The target is a tail fiber assembly protein from Xenorhabdus, possibly a single domain of it.

Target sequence: MSYFYSAKTNSFYPTILKQDYISANSWPDDGMEVTEDVYHEFNRQLEGKHRVAGDDGFPKWVDIPPPTIEKLQRQAKIQKYQLMNKAKENIELLQDAIDLGMATEIDKLRFNEWRKYRVMLNRVDALLPNNIQWPRVP

Starting binder sequence: RREKLEKALALIESLEPDEPIPEEVYELLEEIGAEEEFASFFIESFAEKEGVYPNDVRDQKPIFIAALRKALKQ

A model of the two together, with the target as the first chain:
Amino acid sequence: MSYFYSAKTNSFYPTILKQDYISANSWPDDGMEVTEDVYHEFNRQLEGKHRVAGDDGFPKWVDIPPPTIEKLQRQAKIQKYQLMNKAKENIELLQDAIDLGMATEIDKLRFNEWRKYRVMLNRVDALLPNNIQWPRVP
Amino acid sequence: RREKLEKALALIESLEPDEPIPEEVYELLEEIGAEEEFASFFIESFAEKEGVYPNDVRDQKPIFIAALRKALKQ
Repeated sequence: MSYFYSAKTNSFYPTILKQDYISANSWPDDGMEVTEDVYHEFNRQLEGKHRVAGDDGFPKWVDIPPPTIEKLQRQAKIQKYQLMNKAKENIELLQDAIDLGMATEIDKLRFNEWRKYRVMLNRVDALLPNNIQWPRVP
Repeated sequence: RREKLEKALALIESLEPDEPIPEEVYELLEEIGAEEEFASFFIESFAEKEGVYPNDVRDQKPIFIAALRKALKQ
């Protein structure tokens, strides 16, 4: 089976799917045909390495670099956003139970734990990702 | 429906080449597919009809993009 490799997308495309990719306007404009041996070599997982596009348009293995500060900041921002949303959802549900007189004593304790968690989480500074201490999820 | 497809496509197109498909994309597709069993079968059918669905997440991204673009045309 033959494959195309696109350096732009760092992806392999089975030639048999070429028409399907074209019909979806997704066939790469920089693709080049590669042998099945090249595909199998770079479809593997190597510990501590990842596949990147080489300057010659072929894939190559490189060491996984430590993440940049910008990448760490982005990851921290996304995580903070997701955790804040989870806290909001839990607090809203528990608040509803309290408001309706349906809350158990355990519900009231969990409500206070989630609110404390949200306060601590809000104080996390995603711009300083190397020093983050994430609060324990209740 | 169209909003969720566009959001999923935008999330995938914003990924760095070595980043895996985020769980949010699968959640969006499941929400759409729950109504019509669309997204899960669509992606599998796109690649599985030829038996070439790749195990490597980096090679799966073009399949997701193609499937989402095709769905947005409909």

Every structure and outcome here comes from computer prediction, and none has been measured in an experiment.

## Variant 1

What happens when Glu16, in a loop of the starting binder, changes to Trp?

Result: Predicted binding is essentially unchanged. Glu16 has no steady contact, whereas Trp16 rests against the target's His50 and Val52. The binder shifts, however, and its Arg58 loses contact with target Ser11 and Arg51, so gains and losses may cancel. The starting design remains the running best.

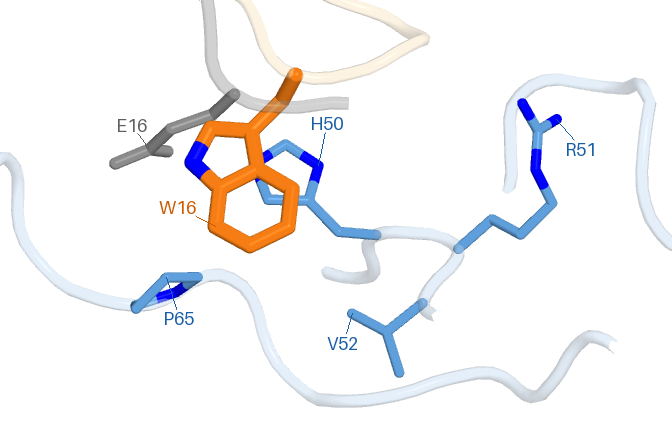
Glu16 to Trp near target His50 and Val52, with the old binder laid onto the new pose, the old side chain gray, the new one orange and target residues blue. Only one of the repeated predictions is pictured each time, with dashes for its possible hydrogen bonds; some don't hold up in repeat predictions, and the text doesn't count them.

## Variant 2

How does the binder fare with Asp59 to Ser, in helix 4?

Result: The substitution reduces predicted binding and is dropped. Asp59 lies against target Phe12, hydrogen-bonds to its backbone and forms a salt bridge with target Arg51. The variant cannot be placed reliably, plausibly because the short, neutral serine cannot supply that salt bridge.

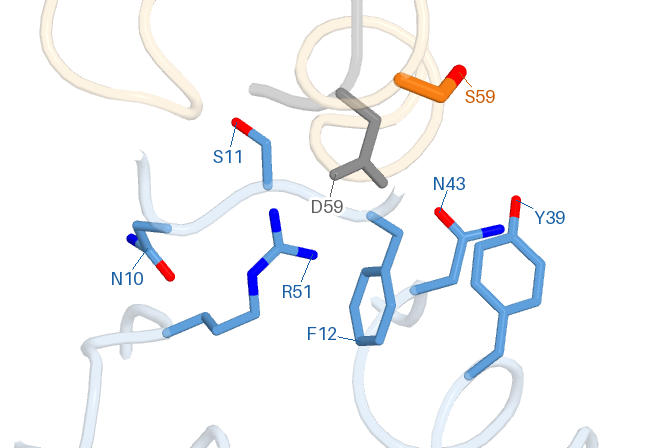
Asp59 to Ser, overlaid on the earlier pose near target Phe12 and Arg51.

## Variant 3

What if Asp59 to Ser comes with Glu50 to Gln in helix 3 and Ala66 to Lys in helix 4?

Result: Predicted binding is reduced, and none of the three is kept. In the running best, Glu50 leans on target Ile16 and Leu17, and Ala66 on target Tyr21. The variant's position is uncertain. Ser59 is harmful alone, so this result says little about its companions.

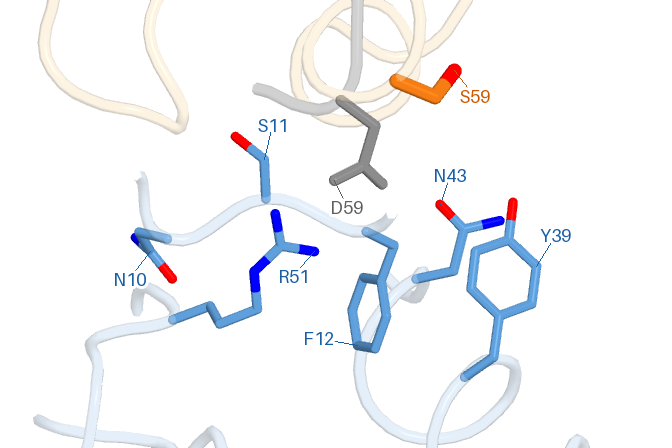
Asp59 to Ser in this combination, overlaid on the earlier pose beside target Phe12 and Arg51.

## Variant 4

What does Ala66 to Lys do by itself?

Result: It reduces predicted binding and is discarded. Ala66 offers a small nonpolar surface to target Tyr21, and with lysine no dependable pose emerges. A charged group may be costly to shield from water at this spot.

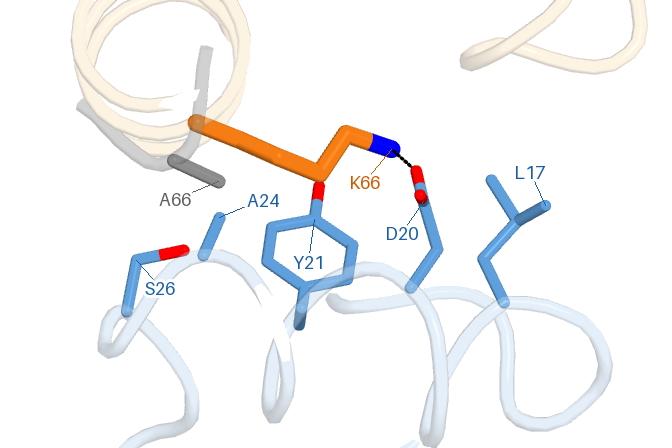
Ala66 to Lys near target Asp20, Tyr21 and Ala24.

## Variant 5

How does helix 4 respond to Ile65 to Tyr, Ala66 to Pro and Lys73 to Leu together?

Result: Predicted binding is reduced, so the running best stands. Before the change, Ile65 grazes target Ser26, Ala66 meets Tyr21, and Lys73 hydrogen-bonds to the backbone of Ser23. The new contacts cannot be established. Proline, which disrupts helical hydrogen bonding, is a reasonable suspect, though it is not tested alone.

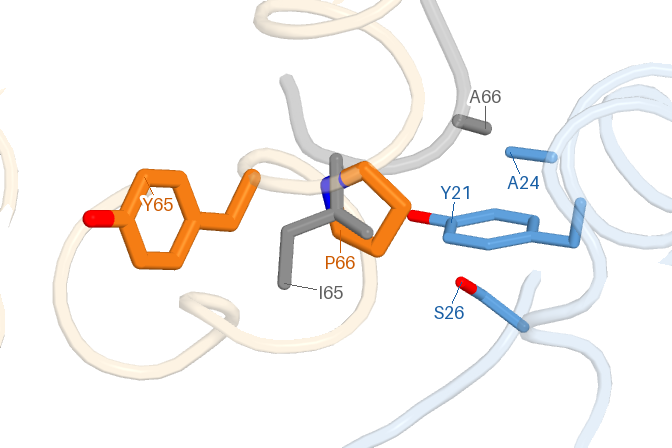
Ala66 to Pro and Ile65 to Tyr near target Tyr21, Ala24 and Ser26.

## Variant 6

What follows from pairing Glu16 to Trp with Ala47 to Leu in helix 3?

Result: Predicted binding is greatly improved, and this becomes the running best. The binder shifts so that position 16, previously without a steady partner, sets its new indole ring against target Glu70, Lys71 and Arg74. Such long side chains offer hydrocarbon stems, and in the last two cases positive charges, that suit an aromatic ring.

Binder Asp18 trades a hydrogen bond to target His50 for a salt bridge with Lys71. The backbone of binder Ser14 hydrogen-bonds to target Arg74, and binder Glu24 to target Tyr81. Meanwhile, binder Phe46 loses its contact with target Tyr21, and binder Lys49 its salt bridge with target Asp20.

Position 47 makes no steady target contact as either residue. Since Trp16 alone brings no gain, Leu47 seems to matter indirectly, perhaps through the binder's internal packing.

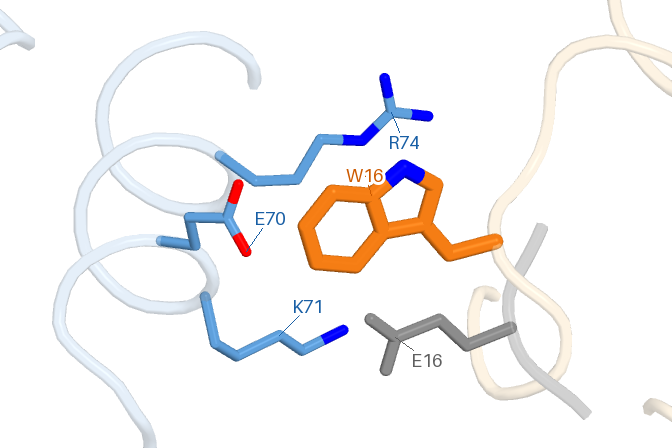
Glu16 to Trp beside target Glu70, Lys71 and Arg74.

## Variant 7

What is the effect of Pro62 to Gln in helix 4?

Result: Predicted binding is improved, and Gln62 joins the running best. In the current pose, proline simply rests on target Tyr13. Glutamine keeps that contact, adds a hydrogen bond to Tyr13 and also touches target Ser11. Further along, binder Arg69 gains a hydrogen bond to target Ser26. The amide appears to suit these polar strand residues, and removing proline may also steady the helix.

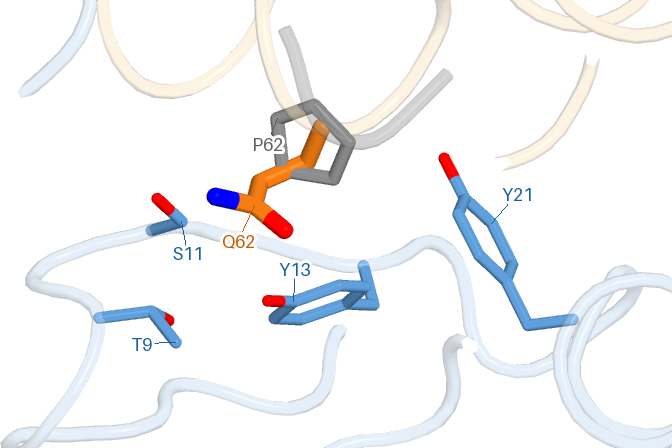
Pro62 to Gln beside target Ser11 and Tyr13.

## Variant 8

What comes of Ala34 to Gly in helix 3, Val52 to Asn in a loop and Val57 to Pro in helix 4?

Result: These leave predicted binding about the same and are not adopted. Binder positions 34 and 57 have no steady target contact before or after. Binder Val52 lies against target Tyr39 and His40, and Asn52 gives this up, suggesting that the contact contributes little.

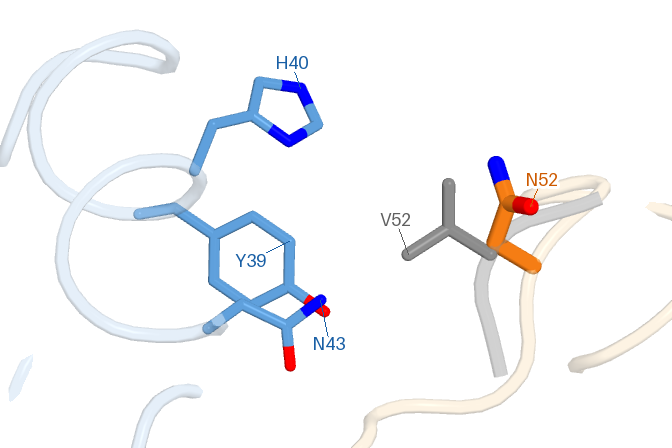
Val52 to Asn near target Tyr39, His40 and Asn43.

## Variant 9

And if Ala34 to Gly and Val52 to Asn are joined by Lys73 to Ala, near the end of helix 4?

Result: Predicted binding is effectively unchanged, as is the running best. Asn52 again lacks a steady partner, and Ala73 loses the lysine's hydrogen bond to the backbone of target Ser23. The backbone of binder Asn55 gains one to target Gln45. Either this compensates or the Lys73 bond is worth little.

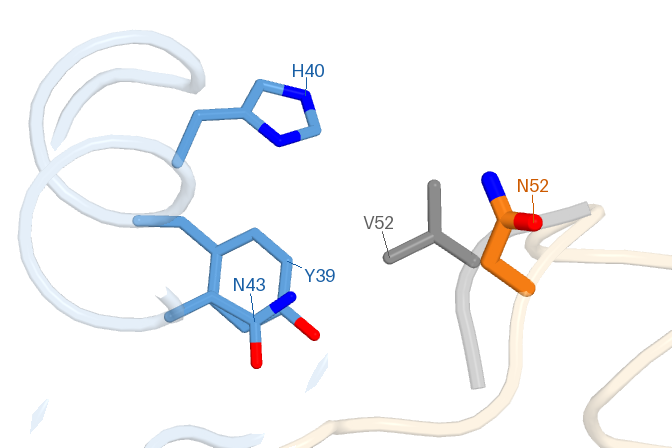
Val52 to Asn in this combination, near target Tyr39 and His40.

## Variant 10

How does Val52 to Asn perform alone?

Result: It makes no clear difference to predicted binding, and valine stays. This time Asn52 replaces the valine's packing with hydrogen bonds, through its backbone to target Tyr39 and through its side chain to His40. Hydrogen bonds that displace similar bonds to water often bring little net gain, which may apply here.

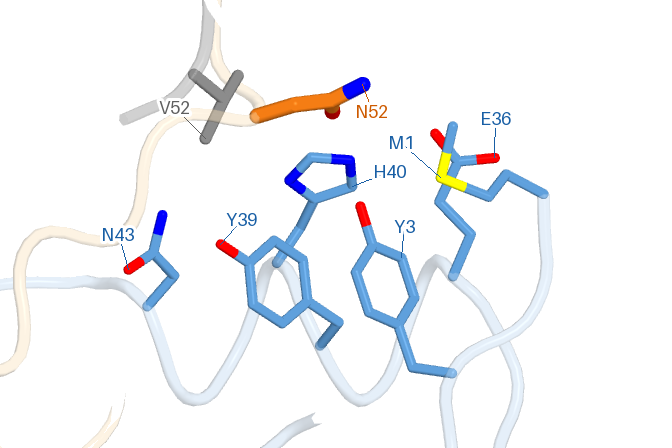
Val52 to Asn alone, with target Tyr39, His40 and Asn43.

## Variant 11

What happens with Glu19 to Tyr in a loop, Glu50 to Tyr in helix 3 and Arg58 to Lys in helix 4?

Result: Predicted binding is sharply reduced, and the set is discarded. In the running best, Glu19 forms a salt bridge with target Arg74, Glu50 has no steady partner, and Arg58 lies against target Asn10. The variant has no trustworthy placement. Tyrosine cannot reproduce the salt bridge, but any of the three substitutions could contribute.

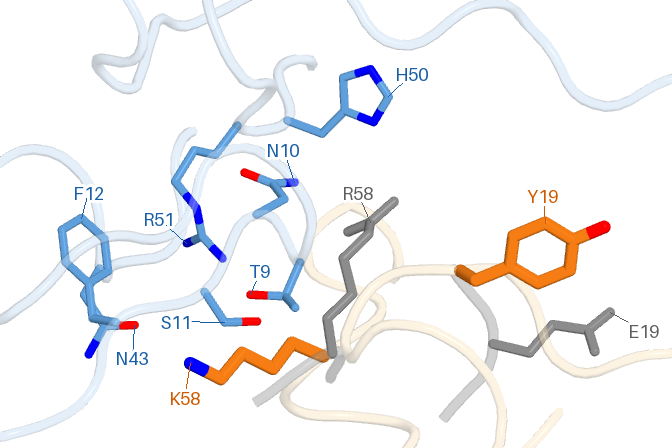
Arg58 to Lys and Glu19 to Tyr, with target residues including Asn10, Ser11 and Arg51.

## Variant 12

How do Pro54 to Lys in a loop and Ala66 to Met in helix 4 affect the design?

Result: Predicted binding is largely unchanged, and neither is kept. Pro54 only brushes target Tyr39 and Asn43, while Lys54 lies against Gln45. Met66 extends the alanine's contact with target Tyr21 to Asp20 and Ala24. Hydrogen bonding to target Asn43 passes from binder Asn55 to the backbone of Asp56, and binder Val52 leaves target Tyr39. Position 66 appears to have room for a long neutral side chain, so the earlier trouble with lysine may reflect its charge.

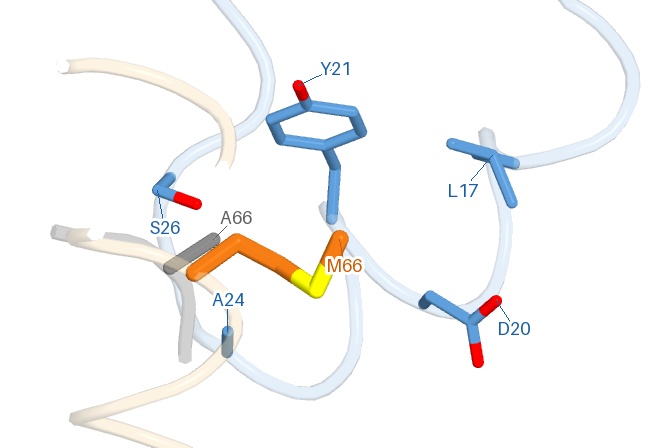
Ala66 to Met beside target Asp20, Tyr21 and Ala24.

## Variant 13

What about Pro54 to Val in the loop, with Asp59 to Glu and Lys73 to Arg in helix 4?

Result: Predicted binding is greatly reduced, and the running best stands. No reliable pose is found. Positions 54 and 73 have tolerated other substitutions, which casts suspicion on Glu59. It keeps the charge, but its extra carbon may misalign the acid with target Arg51 and the Phe12 backbone. The combination leaves this unproven.

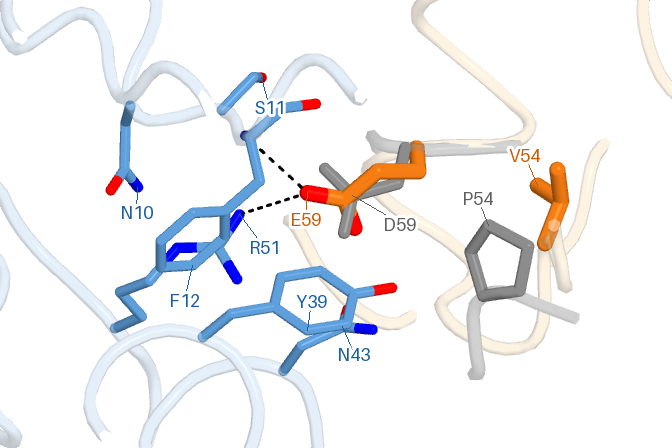
Asp59 to Glu and Pro54 to Val near target Phe12, Tyr39, Asn43 and Arg51.

## Variant 14

What does Ala66 to Glu do in helix 4?

Result: It strongly reduces predicted binding and is dropped. The variant's placement is too uncertain to read contacts from. An acid would replace the methyl group facing target Tyr21, not far from the negative Asp20. Together with the lysine and methionine results, this suggests that the site disfavors either charge.

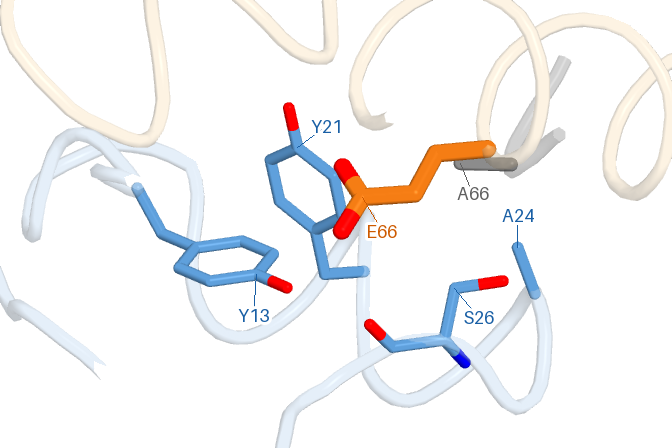
Ala66 to Glu, overlaid on the earlier pose near target Tyr21 and Ala24.

## Variant 15

How does the design respond to Asp18 to Trp, in the loop that holds Trp16?

Result: Predicted binding is reduced by a wide margin, so Asp18 stays. The aspartate pairs with target Lys71, and with tryptophan the binder has no dependable position. Lost charge pairing, added bulk or an altered loop shape could each be responsible.

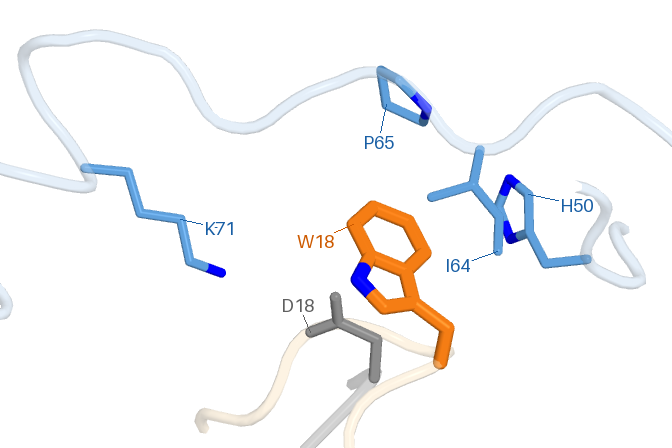
Asp18 to Trp near target His50, Ile64, Pro65 and Lys71.

## Variant 16

What results from two loop substitutions, Glu19 to Tyr and Val52 to His?

Result: The pair reduces predicted binding and is not kept. Tyr19 gives up the salt bridge with target Arg74 and settles on Gln75 and Ile78. His52 exchanges packing on target Tyr39 and His40 for a hydrogen bond to Asn43. Binder Leu15 reaches target Ile78 and binder Glu50 hydrogen-bonds to target Tyr3, but binder Glu31 approaches the like-charged target Glu89. Both variants containing Tyr19 fare poorly, which points to the lost salt bridge without isolating it.

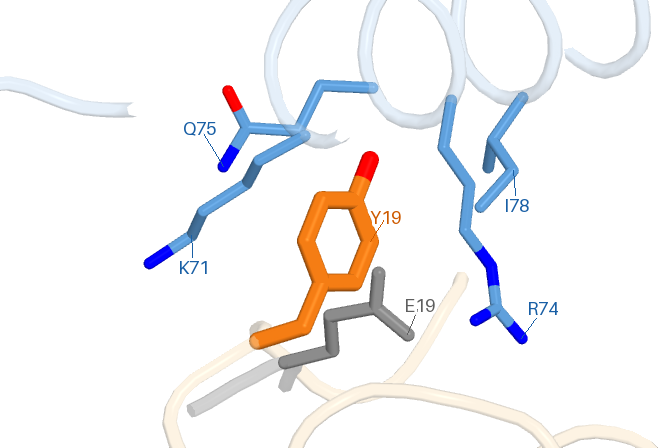
Glu19 to Tyr among target Arg74, Gln75 and Ile78.

## Variant 17

What happens when Asp59 in helix 4 changes to Met?

Result: Predicted binding is heavily reduced, and aspartate is retained. Met59 fits against target Phe12, Pro14 and Tyr39, but makes neither the hydrogen bond to the Phe12 backbone nor the salt bridge with Arg51. Binder Val52 also loses target Tyr39, and binder Asn55 its hydrogen bonding to target Asn43. Broader nonpolar contact seems a poor exchange for these polar interactions.

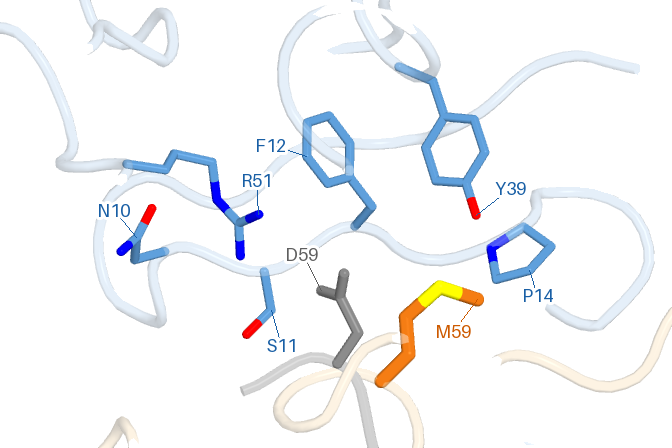
Asp59 to Met among target Phe12, Pro14, Tyr39 and Arg51.

## Variant 18

How do Phe42 to Leu in helix 3, plus Asp59 to Leu and Lys70 to Ser in helix 4, turn out?

Result: Predicted binding is greatly reduced, and all are discarded. In the running best, Phe42 rests on target Asp20 and Lys70 just skims target Ala24. The variant cannot be positioned with confidence. Leu59 lacks the acid that engages target Arg51 and the Phe12 backbone, a likely cause, though the other substitutions may add to the loss.

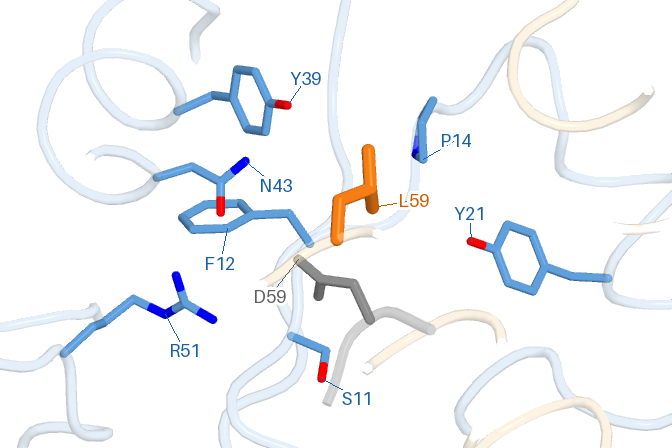
Asp59 to Leu near target Phe12, Pro14 and Arg51.

## Variant 19

What is the effect of Phe41 to Lys in helix 3, Val52 to Asn in the loop and Phe64 to Tyr in helix 4?

Result: Predicted binding is improved, and all three enter the running best. Phe41 had rested on target Asp20, and Val52 on Tyr39 and His40, yet none of the new residues holds a steady target contact, and Phe64 had none either. Binder Glu50 gains a hydrogen bond to target Tyr3, but so it does in variant 16, and the contacts do not clearly explain the gain. Asn52 is neutral alone, so Lys41, Tyr64 or the combination presumably matters.

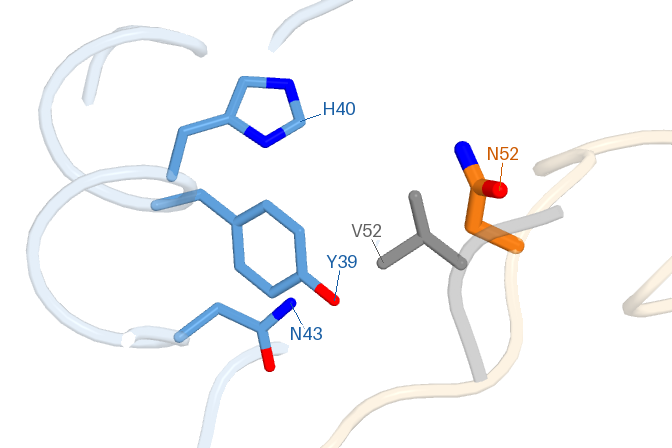
Val52 to Asn in this combination, near target Tyr39, His40 and Asn43.

## The overall best

Variant 19 is the overall best, with a confidently modelled interface and predicted binding greatly improved over the start. It carries Glu16 to Trp, Phe41 to Lys, Ala47 to Leu, Val52 to Asn, Pro62 to Gln and Phe64 to Tyr.

Final binder sequence: RREKLEKALALIESLWPDEPIPEEVYELLEEIGAEEEFASKFIESFLEKEGNYPNDVRDQKQIYIAALRKALKQ

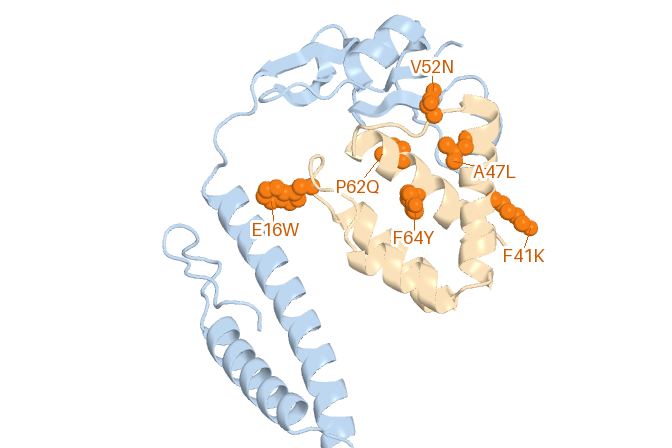
The whole final complex, with the target pale blue, the binder pale orange and side chains that differ from the start as orange spheres.

## What this target wants

The predictions favor aspartate at binder position 59, engaging target Arg51 and the Phe12 backbone. Every variant replacing it has reduced predicted binding. Along the same helix, they favor glutamine at 62 to hydrogen-bond with target Tyr13, and an uncharged residue such as alanine at 66 against Tyr21.

At target Lys71 and Arg74, the favored arrangement is an aromatic Trp16 with acids at binder positions 18 and 19. The predicted gain with Trp16 appears only when Leu47 accompanies it.

In the final model, binder Phe42, Phe46 and Lys49 also cover target Pro14, Ile16, Leu17, Asp20 and Tyr21, and binder Arg69 hydrogen-bonds to target Asn25 and Ser26, though none is tested singly. Lys41 and Tyr64 are favored only as part of a combination, while binder positions 52, 54 and 73 look comparatively tolerant.

The predictions argue against replacing Asp59, placing a charge or probably a proline at 66, and exchanging the acids at 18 and 19 for aromatic rings.